# Fitting a nanobody to a DUF3889 protein

The surface this nanobody covers is made mostly of β-strands, where hydrophobic side chains lie among glutamines, histidines and lysines. It belongs to a DUF3889 domain-containing protein from Bacillaceae.

Target sequence: MKKWWISLFASLVIIYGWNLEKVSFSSYSAQAAKTPDFTAAAKKEAVKVYPLSQVIMAKQIFEQTKKDQSLKQYHLTLAEGQRTIQVIVVIHYKTGTKKVHSVQVHEMK

Starting nanobody: DVQLQASGGGSVQAGGSLRLSCVASQNILSFFFMGWYRQVPGSQRERVALIFGSILDYAGSVEGRFTISRDNAKNSIYLQMNNLKPEDSAVYYCRAYRNDDYWGQGTQVTVSS

Predicted complex (target, then binder):
């Protein structure tokens, strides 16, 4: 029920980086608890801040799991005309669910 | 080829202050961001403070007590830690990110009640 609300908010969530992680992860991830992939949510929120841009790269660069609240950090590269923008997207979410509490989008460098 | 040397840890009473330093072997303006993380034995590393461009980002548990800063001439970042609490006790790691992650070896902070 609570996980469904996050899915409704991220209904346009398409797990682009998911395929690469599935393939490379099959031998490693058996030893670690899986956490939700918010790559599509990170892309959606970044494009809201930079509406003339397209996401050309997205990867998770950090995760932190706590009892009640967790976070993930994503590096996105955006193309806007002939320039690129490097952004970090920080997603705070309820541990054990896909419920997003907040998203921060910041330009790096 | 990127080396980060963290220092400034130590033991202090609750309510005290410490200043951590991290010196990079490359120009710190070449990184997308730098920051401080901390780890208590048996737990995952957690975000403490990040600096990217002119933006500073703090974990809620340290906001108002900790200040991250940068000195480009010294190729360094700092973490000023005020009003320290026993729950701030951890190994503090410096991080620099430029498509790859670079981590320092850490410096121990111990806050006694």
């Amino acid at each position: 029920m609570k996980k469904w609300w996050i899915s409704l908010f991220a209904s346009l969530v398409i797990i682009y980086g998911w395929n690469l992680e599935k393939v490379s992860f099959s031998s490693y991830s058996a030893q670690a608890a899986k956490t939700p992939d918010f790559t599509a949510a990170a892309k959606k929120e970044a494009v809201k801040v930079y509406p003339l841009s397209q996401v050309i790269m997205a990867k998770q660069i950090f995760e932190q799991t706590k009892k009640d609240q967790s976070l993930k950090q994503y590096h996105l590269t955006l193309a806007e005309g002939q320039r690129t923008i490097q952004v970090i997207v920080v997603i705070h979410y309820k541990t054990g669910t896909k419920k997003v509490h907040s998203v921060q989008v910041h330009e790096m460098k | 080829d990127v080396q980060l040397q963290a220092s400034g840890g130590g033991s202090v009473q609750a309510g005290g202050s410490l200043r951590l330093s991290c010196v990079a072997s490359q120009n710190i303006l070449s990184f997308f961001f730098m920051g401080w993380y901390r780890q208590v034995p048996g737990s995952q590393r957690e975000r403490v403070a990040l600096i990217f461009g002119s933006i500073l980002d703090y974990a809620g548990s340290v906001e108002g007590r900790f200040t991250i800063s940068r000195d480009n001439a010294k190729n360094s970042i700092y973490l000023q830690m005020n009003n320290l609490k026993p729950e701030d006790s951890a190994v503090y790691y410096c991080r620099a990110y430029r498509n790859d992650d670079y981590w320092g070896q850490g410096t121990q902070v111990t806050v006694s009640s």

Every structure and outcome here comes from computation, not measurement. Residues are numbered sequentially along each chain, not by an antibody scheme.

At the start, the binder meets the target with its framework and its loops CDR1, CDR2 and CDR3. Each step alters the running best and is compared with it, and only improvements carry forward.

## 1. D57V

What happens when valine replaces aspartate in CDR2? D57V ranks far lower. D57 only grazes target Q104, yet the variant cannot be placed reliably on the target. So faint a contact does not explain the drop.

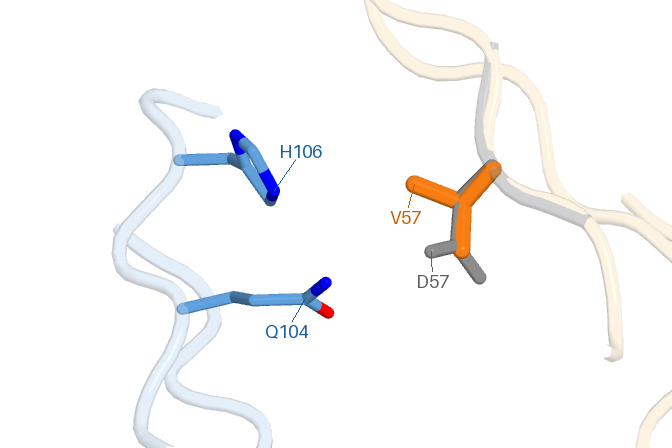
D57V laid onto the earlier pose near target Q104 and H106, with the old side chain gray, the new one orange and target residues blue. Each close-up shows one of several predicted models, with close polar atoms joined by dashes; the discussion ignores those that don't recur across predictions.

## 2. N99G

How does CDR3 respond to N99G? The variant scores about level with the running best. The backbone hydrogen bond from N99 to target K59 disappears, glycine merely brushes target K59 and H75, and binder F32 loses its packing against target K109. These contacts appear dispensable.

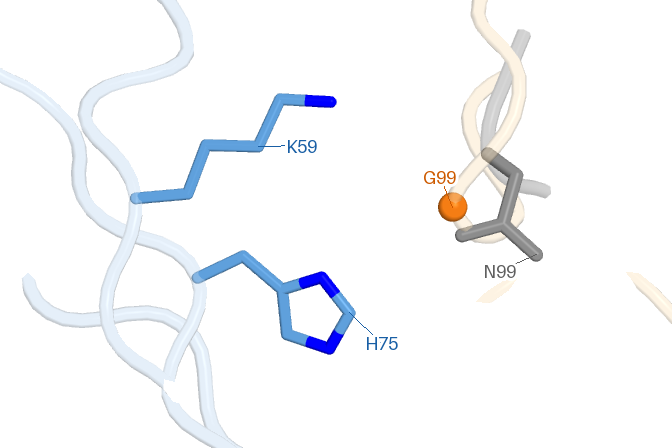
N99G beside target K59 and H75.

## 3. G53T

What does adding a side chain through G53T do in CDR2? The design scores far below the running best. G53 lightly touches target K109, while the threonine variant has no dependable pose. The loop may need glycine's small size or backbone freedom.

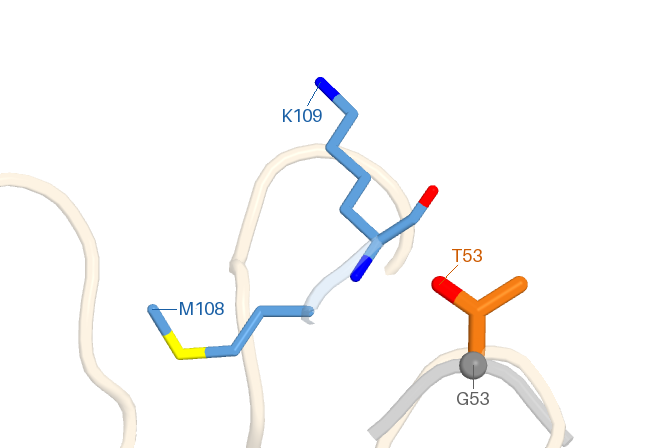
G53T laid onto the earlier pose near target M108 and K109.

## 4. Y97L

How does leucine compare with tyrosine in CDR3? Y97L ranks far lower. Y97 rests against target I61 and H75 and hydrogen bonds to that histidine; with leucine, the binder's placement becomes uncertain. Leucine has neither the ring nor the hydroxyl, and either could matter on this partly polar patch.

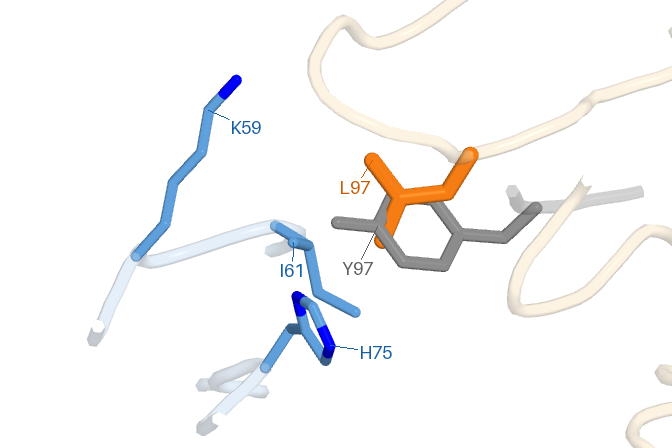
Y97L with target K59, I61 and H75.

## 5. L29S, F52Y and S54G

What comes of combining L29S in CDR1 with F52Y and S54G in CDR2? Together they rank higher and become the running best. Where L29 skims target K109, S29 makes a backbone hydrogen bond to it. Y52 keeps phenylalanine's packing against target I88, H106 and M108, and position 54 has no steady contact before or after. The new bond may help, but no single substitution can take the credit.

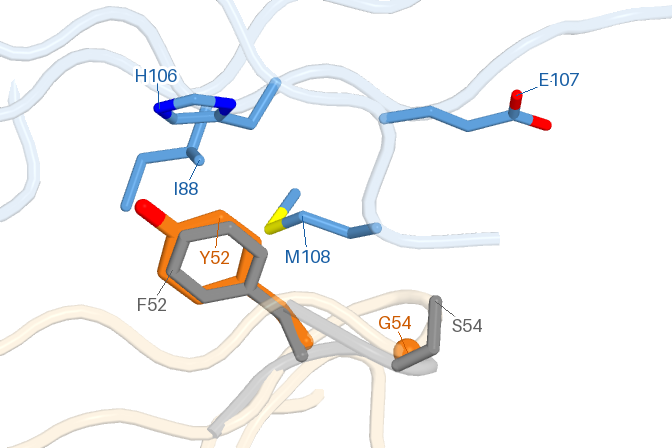
F52Y and S54G with target I88, H106, E107 and M108.

## 6. Y52L

Where does Y52L, in CDR2, leave the design? It ranks about the same, so Y52 stays. Leucine still leans on target H106 but gives up packing with target I88 and M108, suggesting that the ring is not essential in this background.

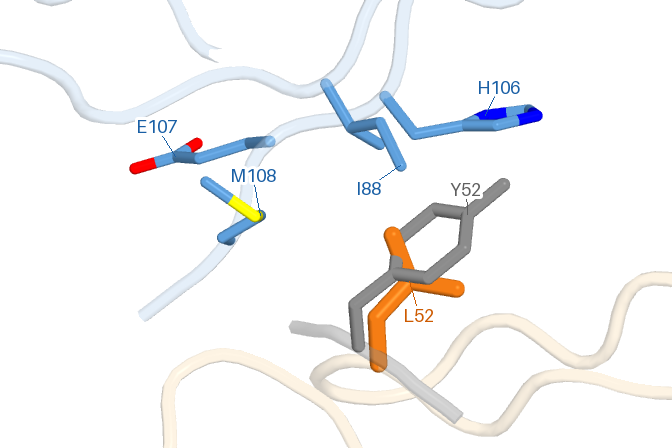
Y52L with target I88, H106, E107 and M108.

## 7. L50E

What follows when L50E brings a charge into CDR2? The variant scores far above the running best and replaces it. L50 hardly reaches target Q73 and I88, whereas E50 hydrogen bonds to Q73. That glutamine also gains a hydrogen bond from binder Y52 and loses one from binder Y37, while binder Y97 adds packing against target I88. A carboxylate can accept a bond from glutamine's amide as leucine cannot, so a better polar network plausibly explains the gain.

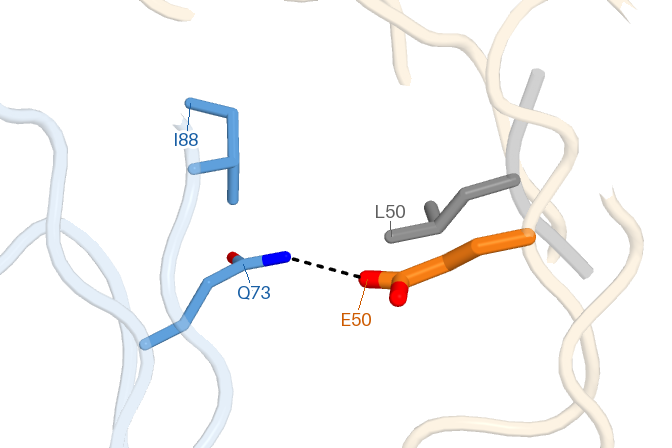
L50E beside target Q73 and I88.

## 8. D57V

How does D57V fare in the current CDR2? This time it ranks higher and is kept. Aspartate grazes target Q104 and H106, and valine grazes only H106, so the contacts offer little explanation. The contrast with step 1 shows that a substitution's predicted effect can depend on the rest of the sequence.

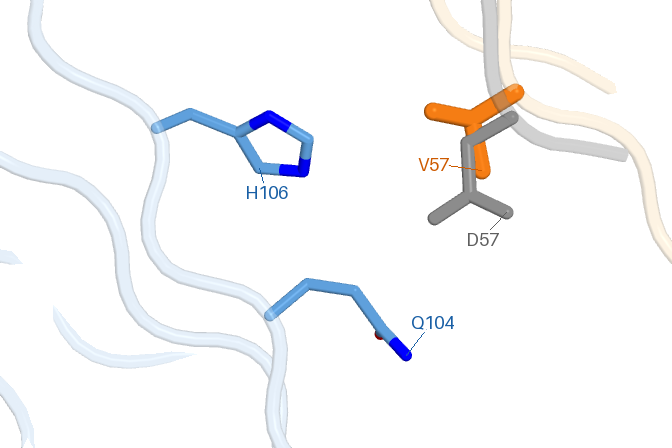
D57V near target Q104 and H106.

## 9. F32W, Y52T and R95W

What is the effect of F32W, Y52T and R95W, one in each CDR? The combination scores far below the running best, with no reliable pose. Beforehand, F32 lies against target H75, Q86 and M108, Y52 against target I88, H106 and M108, and both Y52 and R95 hydrogen bond to target Q73. Bulky tryptophans or lost bonds could be responsible, but their effects cannot be separated.

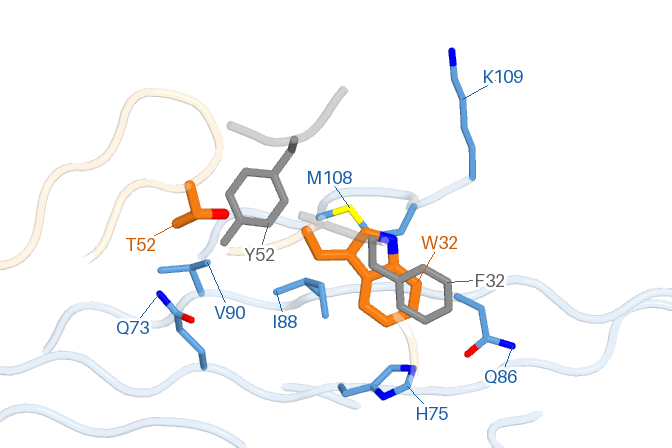
F32W and Y52T among target residues including Q73, H75, Q86, I88 and M108.

## 10. N99S

What does the smaller polar side chain of N99S do in CDR3? The ranking is essentially unchanged, and N99 remains. Serine preserves the backbone hydrogen bond to target K59. Taken with step 2, this suggests that the asparagine side chain contributes little.

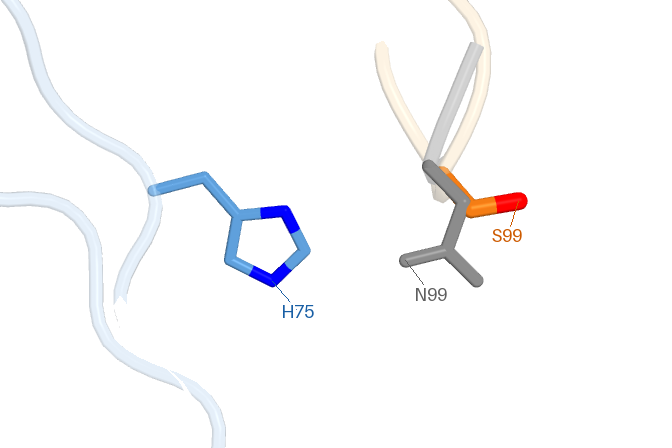
N99S with target H75.

## 11. F32M

How does trading a ring for a flexible chain, F32M, affect CDR1? The design scores above the running best and takes its place. M32 retains the packing against target H75, Q86 and M108 and extends it to target I88. Methionine probably molds itself to this patch more readily than a rigid ring does.

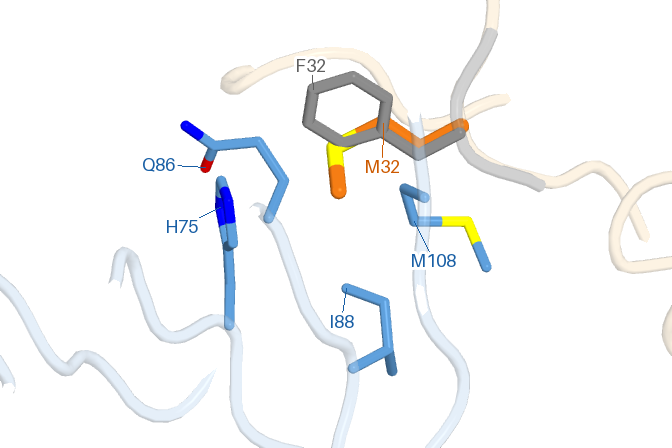
F32M with target H75, Q86, I88 and M108.

## 12. V57Y

What happens when V57Y enlarges this CDR2 side chain? It ranks lower, and V57 is retained. A glancing contact with target H106 gives way to an equally faint one with target H92. The added bulk brings no real packing, though these contacts leave the decline unexplained.

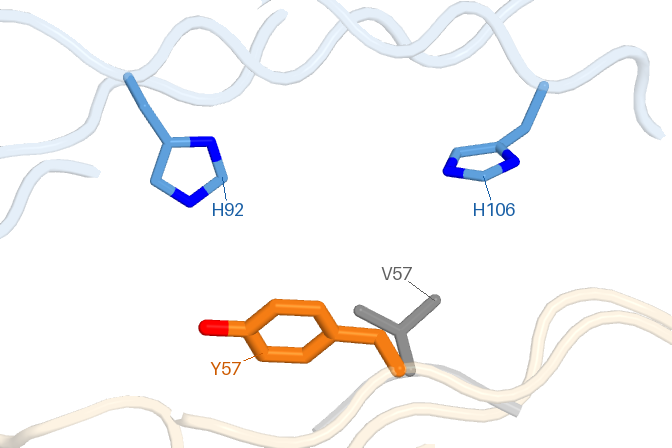
V57Y near target H92 and H106.

## 13. F33S, E50N and R95M

How do F33S in CDR1, E50N in CDR2 and R95M in CDR3 perform together? They rank far lower, and no trustworthy pose emerges. In the running best, F33 sits against target I61, Q73 and I88, while E50 and R95 hydrogen bond to that same glutamine. Disturbing its surroundings may be the cause, but no substitution is isolated.

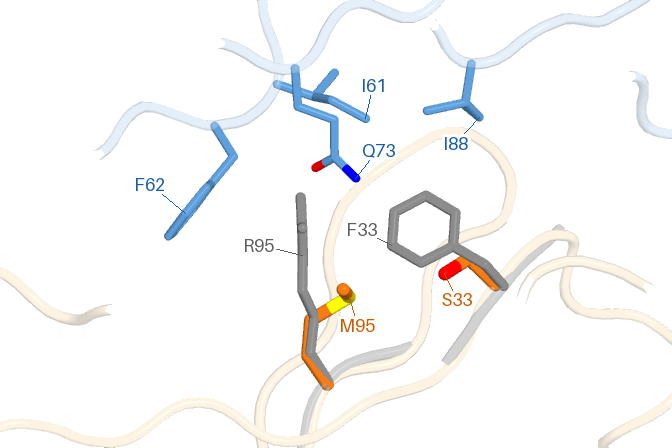
F33S and R95M laid onto the earlier pose with target I61, F62, Q73 and I88.

## 14. R95I

What does R95I do on its own in CDR3? It scores far below the running best. R95 hydrogen bonds to target Q73 and the backbone of target I61; the isoleucine variant cannot be positioned with confidence. A short, nonpolar side chain can make neither bond, which points to a need for arginine's reach and donor groups.

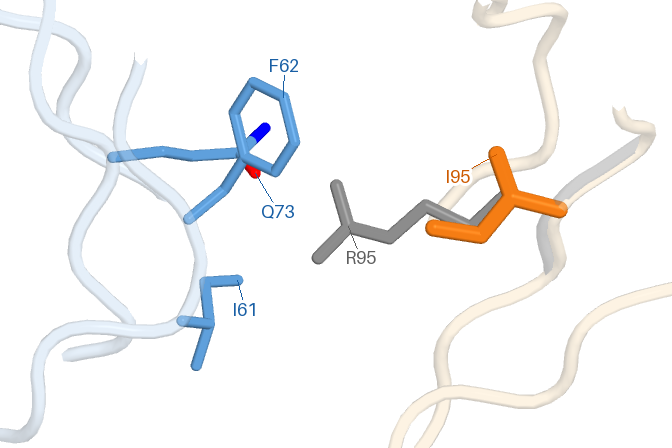
R95I laid onto the earlier pose with target I61, F62 and Q73.

## 15. Y97V

Where does the CDR3 substitution Y97V place the design? It ranks far lower. Y97 covers target I61, H75 and I88 and hydrogen bonds to H75, but valine only skims I61. The binder shifts, losing F33's packing and Y52's hydrogen bond with target Q73, as well as N99's bond to target K59. As in step 4, a smaller aliphatic residue seems unable to anchor the loop.

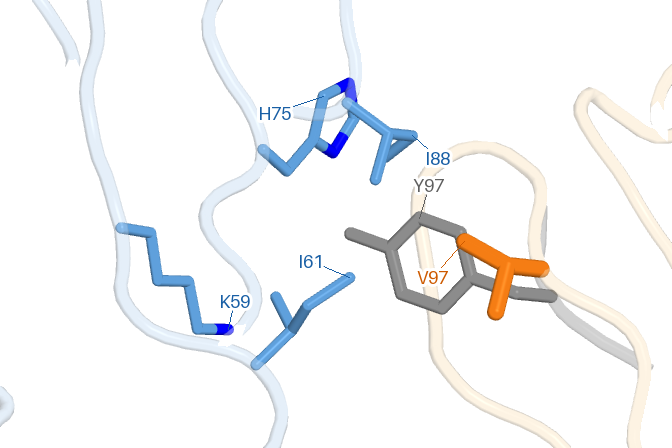
Y97V with target K59, I61, H75 and I88.

## 16. F33I

How does F33I, another hydrophobic option for CDR1, compare? The variant scores below the running best, so F33 stays. Phenylalanine spans target I61, Q73 and I88, whereas isoleucine holds only I88. Elsewhere, binder W103 gains packing with target F62, and binder Q44 loses it with target Q64. The ring's breadth probably matters beyond hydrophobicity alone.

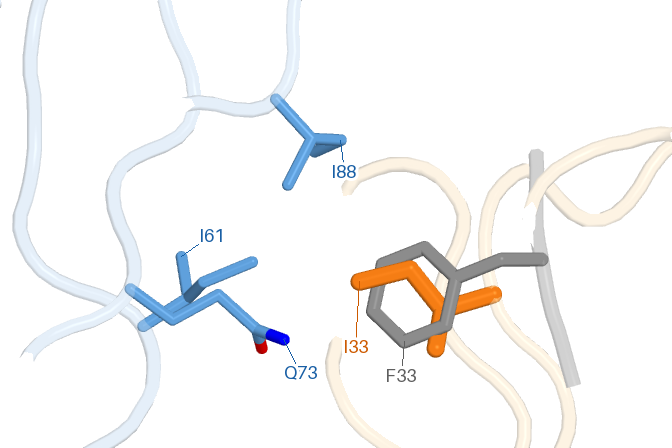
F33I with target I61, Q73 and I88.

## What the predictions favor

The overall best design comes from step 11. It carries L29S, F32M, L50E, F52Y, S54G and D57V, ranks far higher than the start and has a confidently predicted interface.

Final nanobody: DVQLQASGGGSVQAGGSLRLSCVASQNISSFMFMGWYRQVPGSQRERVAEIYGGILVYAGSVEGRFTISRDNAKNSIYLQMNNLKPEDSAVYYCRAYRNDDYWGQGTQVTVSS

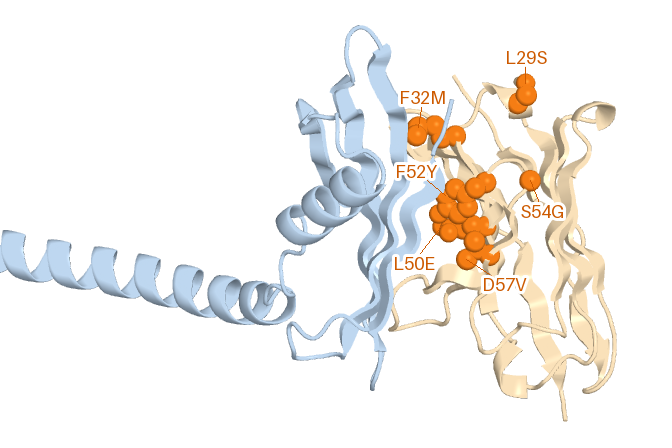
The final complex, with the target pale blue, the binder pale orange and side chains that differ from the start as orange spheres.

The predictions favor polar partners for target Q73, chiefly glutamate at binder position 50 and arginine at 95. Around them, they favor aromatic F33 and Y97 over target I61 and I88, and flexible, hydrophobic M32 against target H75, Q86, I88 and M108. Binder Y52 adds packing and a hydrogen bond, although leucine does about as well before E50 arrives.

Framework residues Y37, Q44, E46 and R47 meet the target between F62 and K66, including a salt bridge from E46 to target K66, but their importance is untested. Binder position 99 tolerates smaller residues, while valine at 57 helps only in the later background.

For predicted binding, avoid threonine in place of G53, aliphatic replacements for F33 or Y97, and substitutions that remove the hydrogen bonds of R95.